The starting design is an 83-residue helical minibinder that lays its first helix and the following loop across the strands and loops of its target, an L,D-TPase catalytic domain-containing protein from Alphaproteobacteria. All structures and binding effects described here are predictions, not measurements.

Target sequence: MASHFIAFADGRFEGEGLSFRCALGKGGVKPAAEKREGDGASPLGRWPVRRVFFRPDRGAAPETDLPAIALRPADGWCDDAGAPNYNRLVTLPCRGSHERLWRDDRLYDLIVELGYNDNPPEPGKGSAIFLHIARAGYLPTEGCVALAEADLRAVLARLSAGSVVEIRA

Starting binder sequence: NEEYRRLIASVRNHLVQIGHFIEYPDDYGITPEQRAFLQVLYNAVARQFAVYLRYPVSVSEEELRRLQRIFNAYERRLRRIRR

Predicted starting complex, target first:
Amino acid sequence: MASHFIAFADGRFEGEGLSFRCALGKGGVKPAAEKREGDGASPLGRWPVRRVFFRPDRGAAPETDLPAIALRPADGWCDDAGAPNYNRLVTLPCRGSHERLWRDDRLYDLIVELGYNDNPPEPGKGSAIFLHIARAGYLPTEGCVALAEADLRAVLARLSAGSVVEIRA
Amino acid sequence: NEEYRRLIASVRNHLVQIGHFIEYPDDYGITPEQRAFLQVLYNAVARQFAVYLRYPVSVSEEELRRLQRIFNAYERRLRRIRR
């Protein structure tokens, strides 16, 4: 049976007998219909998990039933609402606004792609909502859900096709 | 057997990791000597687990423990290259 995890607005992350701390967007949580690109909010709702990206140079491949993709330095994620590849993986250099997935810090050493605004993406409704590694002190994200690395690896071990990460108030 | 499925998924992801080092060595700072060794490692893992990667197979608990030990040894070899 596919797993279900819940990230609560108060920073609890629970499911499958696990209970962890998480960080959420600096804009708090908001209904998906109200979310917009750049608002820093985490979208309320149930989001399917898609793929996990990992830094092959920084640790073991994740233990998971999800498709796992090794990151390359040229991997980016388009956040340009006017682009046909909005809210999709791209190869850098590219025209238009994007974020670089090959970071100098450890935050994107593991990235779980969540299916927010991806089928198909609606321009401007928000992009790049991931489950990733938390900053020290669980500082707020720009809308993603963030967990300590060991906790994220434990979650990944329970994720498969059909698994859901829910963001709840 | 969930433990078996997780092992095979881990083997598959391990091959993804090694394969990227081989295909894009400059991206990861892999020397030609390291690349040659990684190719040997890749082929060994792929060959050792070929049947399990292609077909659903019933395995005993004893065989599962043996496969886990074999995989752990290969994983340790990969880590030593990156030290």
């Amino acid at each position: 049976m596919a797993s279900h995890f819940i990230a609560f607005a108060d920073g609890r992350f629970e499911g499958e007998g696990l209970s962890f701390r998480c960080a959420l967007g600096k804009g708090g949580v908001k209904p998906a219909a109200e979310k917009r690109e750049g608002d820093g909010a985490s979208p309320l709702g149930r989001w399917p998990v898609r793929r996990v990206f990992f830094r092959p140079d920084r640790g073991a491949a994740p233990e998971t039933d999800l498709p796992a993709i090794a990151l390359r330095p040229a991997d980016g994620w388009c956040d340009d609402a006017g682009a046909p590849n909005y809210n999709r993986l791209v190869t850098l250099p590219c025209r238009g606004s994007h974020e670089r997935l090959w970071r100098d810090d450890r935050l994107y050493d593991l990235i779980v792609e969540l299916g927010y605004n991806d089928n198909p993406p609606e321009p401007g409704k928000g992009s790049a909502i991931f489950l990733h590694i938390a900053r020290a002190g669980y500082l707020p994200t720009e809308g993603c859900v963030a967990l300590a690395e060991a906790d994220l690896r434990a979650v990944l071990a329970r994720l498969s096709a059909g698994s859901v990460v829910e963001i709840r108030a | 057997n969930e433990e078996y499925r997780r092992l095979i998924a881990s083997v598959r992801n391990h091959l993804v990791q090694i394969g990227h080092f081989i295909e894009y060595p400059d991206d990861y700072g892999i020397t030609p000597e390291q690349r040659a060794f990684l190719q040997v490692l890749y082929n060994a893992v792929a060959r050792q687990f070929a049947v399990y990667l292609r077909y659903p197979v019933s395995v005993s608990e004893e065989e599962l423990r043996r496969l886990q030990r074999i995989f752990n040894a290969y994983e340790r070899r990969l880590r030593r290259i990156r030290r």

Along the binder's first helix, Asn13 and Gln17 hydrogen-bond to the backbone of a target loop, while Val16 and Phe21 rest on the target's Phe54 and Pro56, respectively. Further along, the binder's His20, Tyr24 and Asp27 gather around target Arg72. Each mutant is made from the current lead, the best design so far, and compared with it.

The first edit is Gln17 to Asn. The glutamine lies against target Phe54 and Pro56 and hydrogen-bonds to the backbone of Pro56, Gly59 and Ala61. Predicted affinity is far lower, and the starting design stays the lead. The mutant has no reliable placement on the target. Asparagine keeps the amide but is one carbon shorter, so it probably cannot reach the loop.

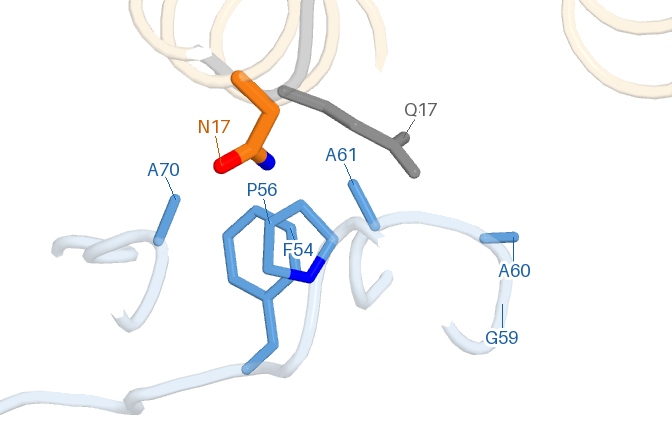
Gln17 to Asn, overlaid on the earlier pose near target Phe54, Pro56, Gly59 and Ala61, with the old side chain gray, the new one orange and target residues blue. Dashes in these pictures mark polar contacts in a single prediction; the text counts only contacts that most of the models share.

Asn72 to Arg changes a residue on the binder's third helix that has no steady target contact. Predicted affinity increases, and this mutant becomes the current lead. The arginine finds no lasting partner in this model either, although binder Gln17 now also rests on target Ala61. The contacts do not clearly explain the gain.

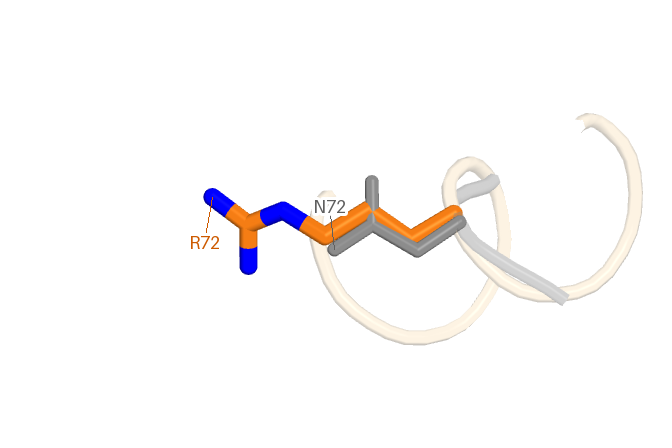
Binder Asn72 to Arg, with no target residue close enough to draw.

Gln17 to Lys returns to the side chain that reaches across target Phe54 and Pro56 to the loop backbone. Predicted affinity is about the same, so glutamine stays. Lysine loses target Ala61 but keeps the other packing and the bonds to Pro56 and Gly59, while binder Ala9 and Ser10 pick up target Thr64 and Glu63. Set beside asparagine, this suggests that a long hydrogen-bond donor matters more than the amide itself.

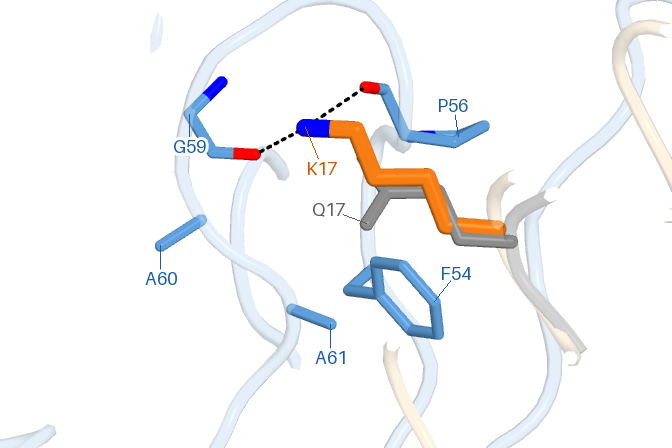
Gln17 to Lys, with target Phe54, Pro56, Gly59 and Ala61.

Val16 to Ala alters the neighboring residue, which sits on the ring of target Phe54. The mutant scores far below the current lead, and its binding position is uncertain. Removing two methyl groups likely leaves too little side chain to cover this hydrophobic patch.

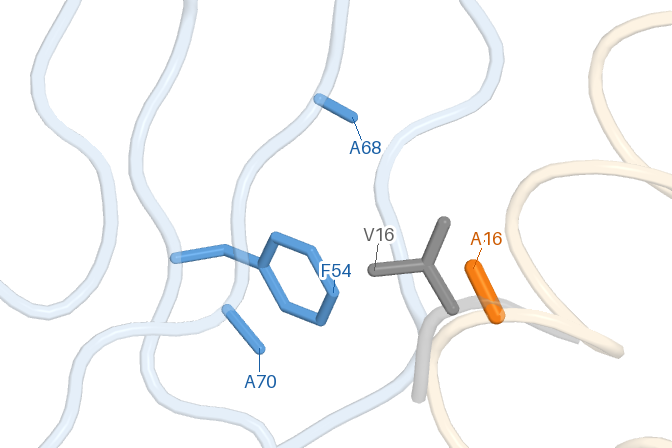
Val16 to Ala, with target Phe54, Ala68 and Ala70.

In the binder's loop, Tyr24 to Leu replaces a ring that lies against target Arg72. Predicted affinity decreases sharply, and no dependable complex emerges. An aromatic face can stack on arginine's flat, charged end, which branched leucine presumably cannot imitate.

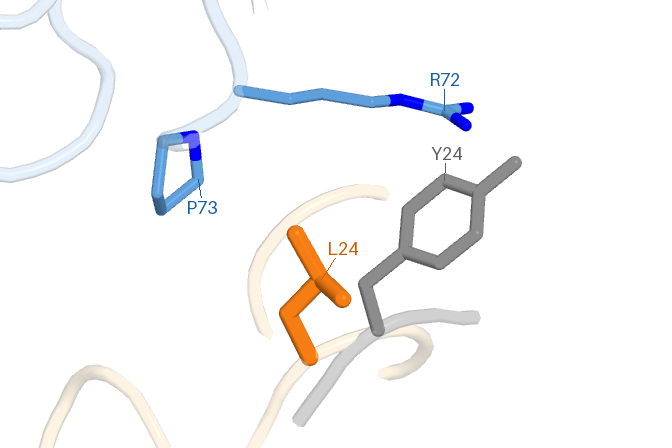
Tyr24 to Leu, with target Arg72 and Pro73.

Asn13 to Phe changes the first-helix residue that bonds to the backbone of target Pro62 and touches Ala68. Predicted affinity is much lower, with no settled binding position. Phenylalanine's side chain cannot make that hydrogen bond and may be too bulky for the space.

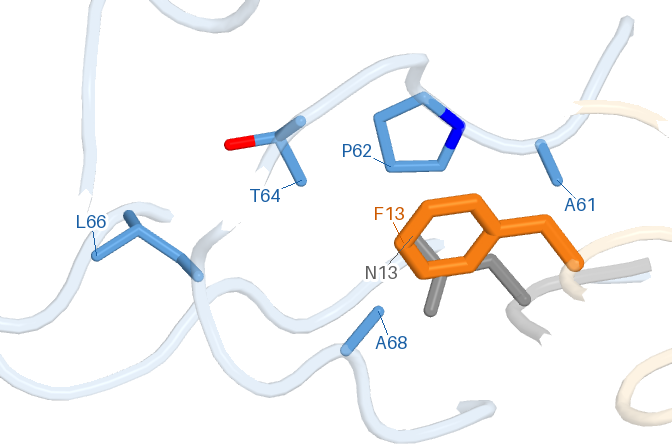
Asn13 to Phe, with target Pro62, Thr64 and Ala68.

His20 to Ala trims a first-helix side chain that rests on target Ala70 and Arg72. This mutant scores far above the current lead and takes its place. Alanine only grazes Ala70; elsewhere, binder Ser10 gains a hydrogen bond to target Glu63, and binder Asn13 loses its contact with target Ala68. Histidine may have crowded the interface or been costly to bury. A residue can touch the target without helping the design.

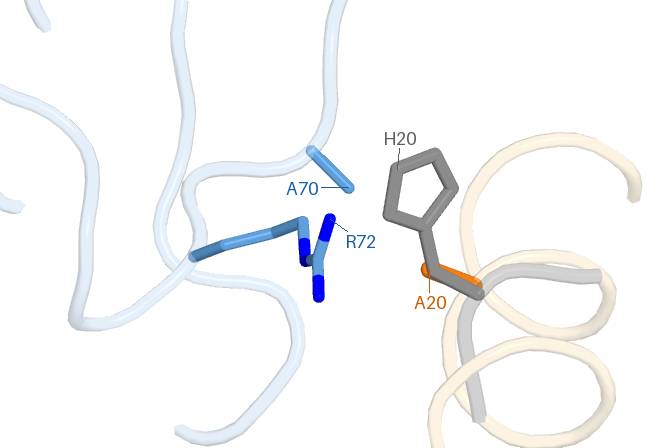
His20 to Ala, with target Ala70 and Arg72.

The next mutant combines Phe21 to Lys with Asp27 to Tyr. The phenylalanine covers target Pro56 and Asp57, while the loop aspartate forms a salt bridge with target Arg72 and touches Pro73. Predicted affinity decreases greatly, and the binder cannot be placed with confidence. Losing either the hydrophobic cover or the charge pair could be responsible, and this mutant cannot separate them.

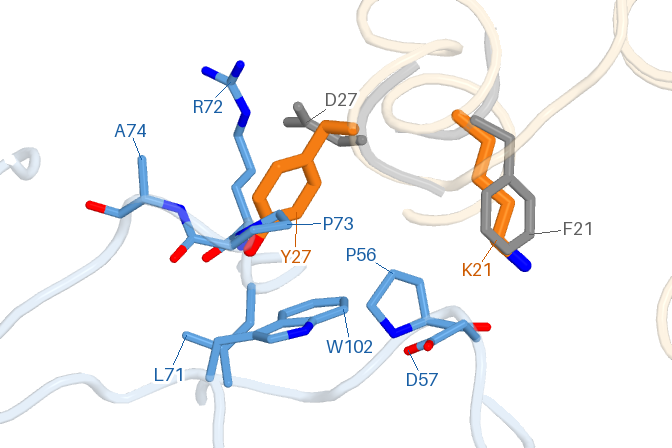
Phe21 to Lys and Asp27 to Tyr, overlaid on the earlier pose near target Pro56, Asp57, Arg72 and Pro73.

Ser10 to Gly comes together with Phe37 to Arg. The serine, on the first helix, bonds to target Glu63; the phenylalanine, on the second, has no consistent target contact. Predicted affinity is higher, and both edits pass into the current lead. Glycine just brushes Glu63, and Arg37 has no steady partner. However, binder Arg6 now touches target Ala157, binder Arg12 forms a salt bridge with target Asp65, and binder Asn13 regains target Ala68. The helix may settle a little differently, but neither edit can be credited alone.

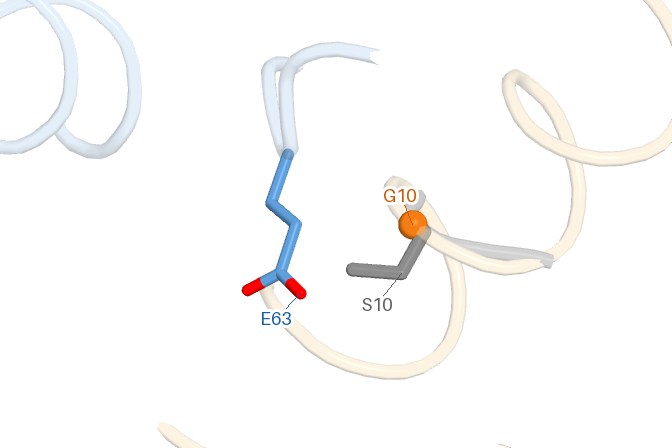
Ser10 to Gly, with target Glu63.

Val16 to Glu revisits the contact with target Phe54. Predicted affinity is far lower, and the model offers no trustworthy arrangement. Burying a charge on a nonpolar surface is probably costly. Together with alanine, this points to a need for both bulk and hydrophobicity.

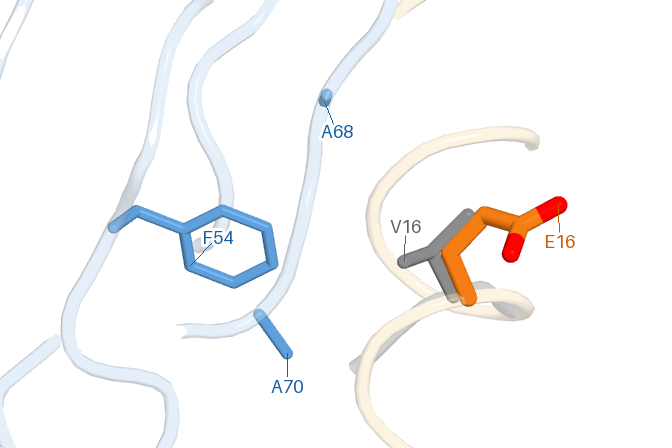
Val16 to Glu, overlaid on the earlier pose near target Phe54, Ala68 and Ala70.

Phe21 to Met and Tyr28 to Arg together replace two rings that lie on target Pro56. The phenylalanine also touches target Asp57, and the loop tyrosine meets target Trp102 and bonds to the backbone of Leu71. The pair scores far below the current lead, without a clear docking position. Flexible chains may enclose the proline less well, and the new arginine may be repelled by target Arg72, though each edit's share is unknown.

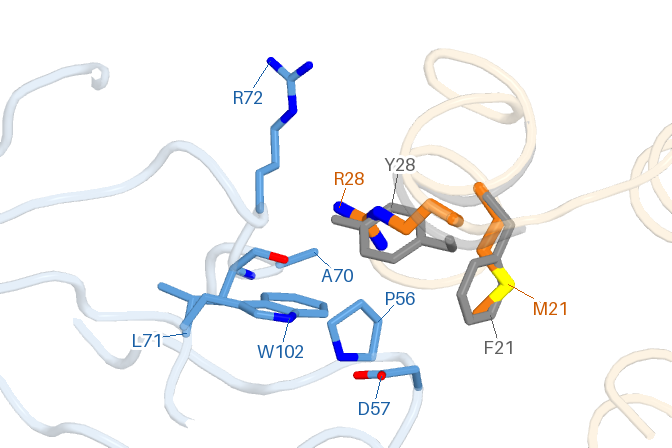
Phe21 to Met and Tyr28 to Arg, overlaid on the earlier pose near target Pro56, Asp57, Leu71 and Trp102.

Near the end of the binder's third helix, Arg82 to Leu replaces a residue that touches target Asp57 and bonds to its backbone. Predicted affinity hardly moves, and the edit is not kept. Leucine makes no steady contact, suggesting that the arginine's interaction contributes little.

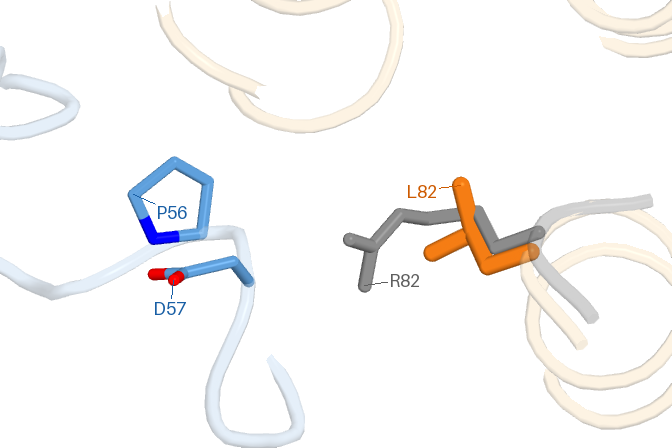
Arg82 to Leu, with target Pro56 and Asp57.

Tyr24 to His again changes the loop residue lying against target Arg72. The mutant scores about level with the current lead, which keeps its tyrosine. Histidine holds the contact and adds a hydrogen bond to that arginine, while the salt bridge from binder Arg12 to target Asp65 disappears. Given the leucine result, a flat aromatic ring seems to be the useful feature.

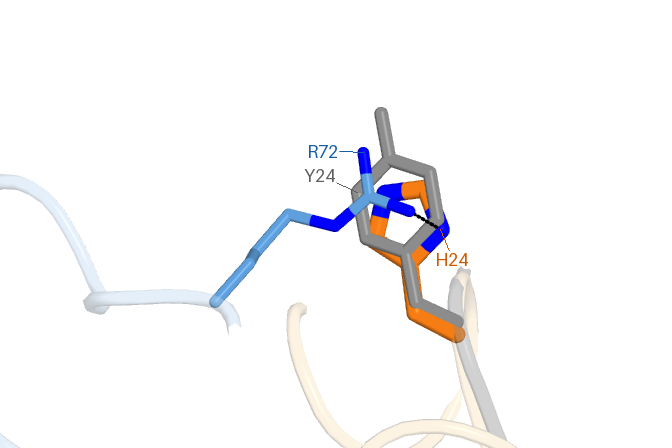
Tyr24 to His, with target Arg72.

His14 to Lys alters a first-helix residue in glancing contact with target Ala61. Predicted affinity is essentially unchanged, and histidine stays. Lysine skims target Ala60 and Ala61, binder Gln17 loses its hold on Ala61, and binder Glu75 no longer sits near the like-charged target Glu63. These small changes may offset one another.

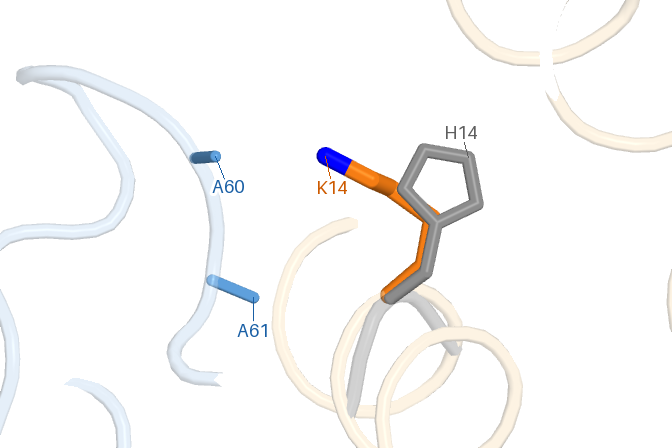
His14 to Lys, with target Ala60 and Ala61.

Arg82 to Asn puts a short polar side chain where arginine meets target Asp57. Predicted affinity is similar, so the current lead stands. Like leucine, asparagine has no lasting contact, which supports the view that this peripheral bond is dispensable.

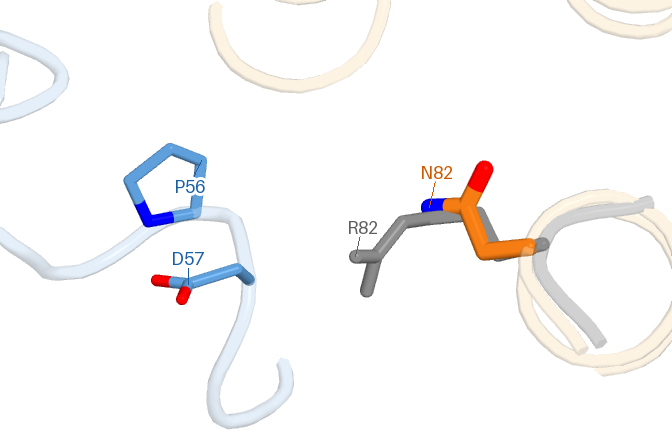
Arg82 to Asn, with target Pro56 and Asp57.

Tyr24 to Pro is another replacement for the ring beside target Arg72. Predicted affinity decreases steeply, leaving the binding position unresolved. Proline, like leucine, lacks the aromatic face shared by tyrosine and histidine, and its constrained backbone may also distort the binder's loop.

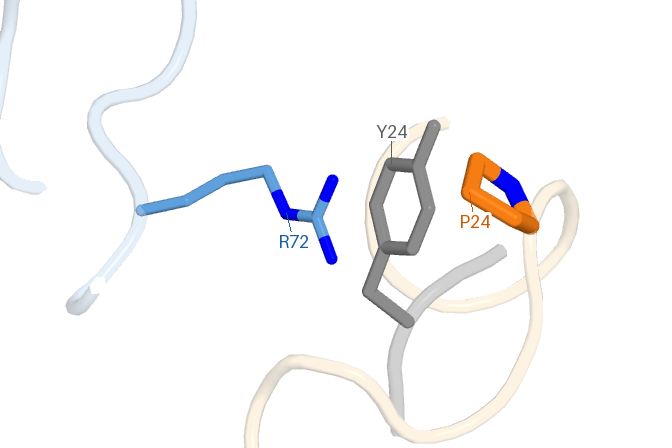
Tyr24 to Pro, overlaid on the earlier pose near target Arg72.

Glu75 to Trp changes a third-helix residue whose negative charge lies near target Glu63. The mutant scores about even with the current lead and is not carried forward. Tryptophan rests on target Gly59 and Ala60, and binder Ala9 gains a contact with Glu63. Why added packing and the removal of a like charge bring no gain is unclear from the contacts.

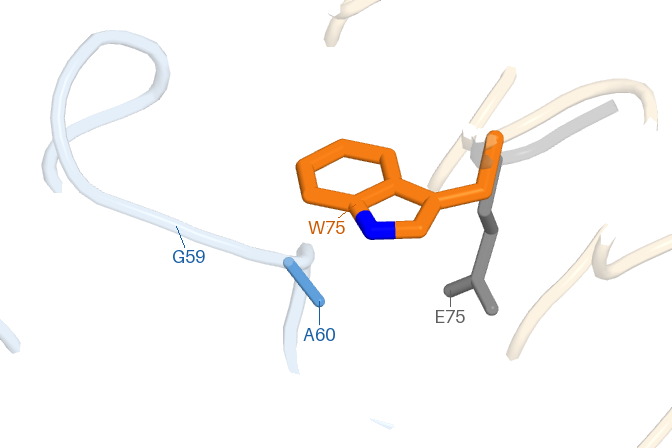
Glu75 to Trp, with target Gly59 and Ala60.

The best design overall carries Ser10 to Gly, His20 to Ala, Phe37 to Arg and Asn72 to Arg. Its predicted affinity is far higher than that of the start, and its interface is modelled with confidence.

Final binder sequence: NEEYRRLIAGVRNHLVQIGAFIEYPDDYGITPEQRARLQVLYNAVARQFAVYLRYPVSVSEEELRRLQRIFRAYERRLRRIRR

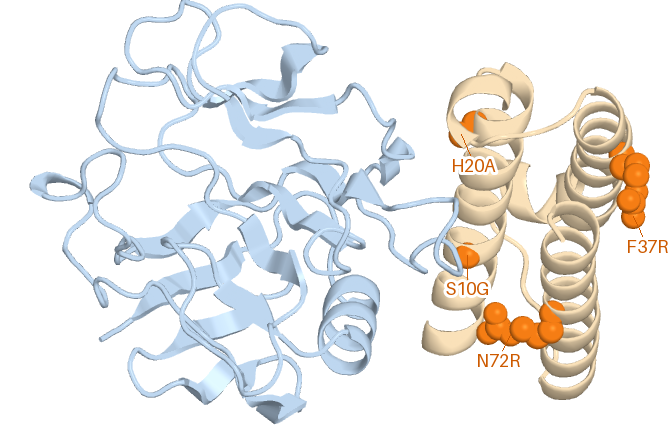
The whole final complex, with the target pale blue, the binder pale orange and side chains that differ from the start as orange spheres.

Against this target, the predictions favor an interface carried by the binder's first helix and adjoining loop. They favor a compact polar residue such as Asn at binder position 13 and a long hydrogen-bond donor, Gln or Lys, at 17, both reaching the target's loop backbone. Position 16 suits a hydrophobic side chain such as Val over target Phe54, position 20 does much better with small Ala than with His, and position 24 suits an aromatic ring against target Arg72. Binder Phe21, Asp27 and Tyr28 are best retained, although they were only changed in pairs.

Around that core, the best model pairs binder Arg5 and Arg12 with target Asp65, binder Arg6 and Arg72 with target Glu63, and binder Glu2 with target Arg158, though the worth of each salt bridge is not isolated. Binder positions 14, 75 and 82 tolerate the replacements tried. What the predictions disfavor is a bulky ring at 13, a smaller or charged residue at 16, a shortened side chain at 17, and loss of the aromatic ring at 24.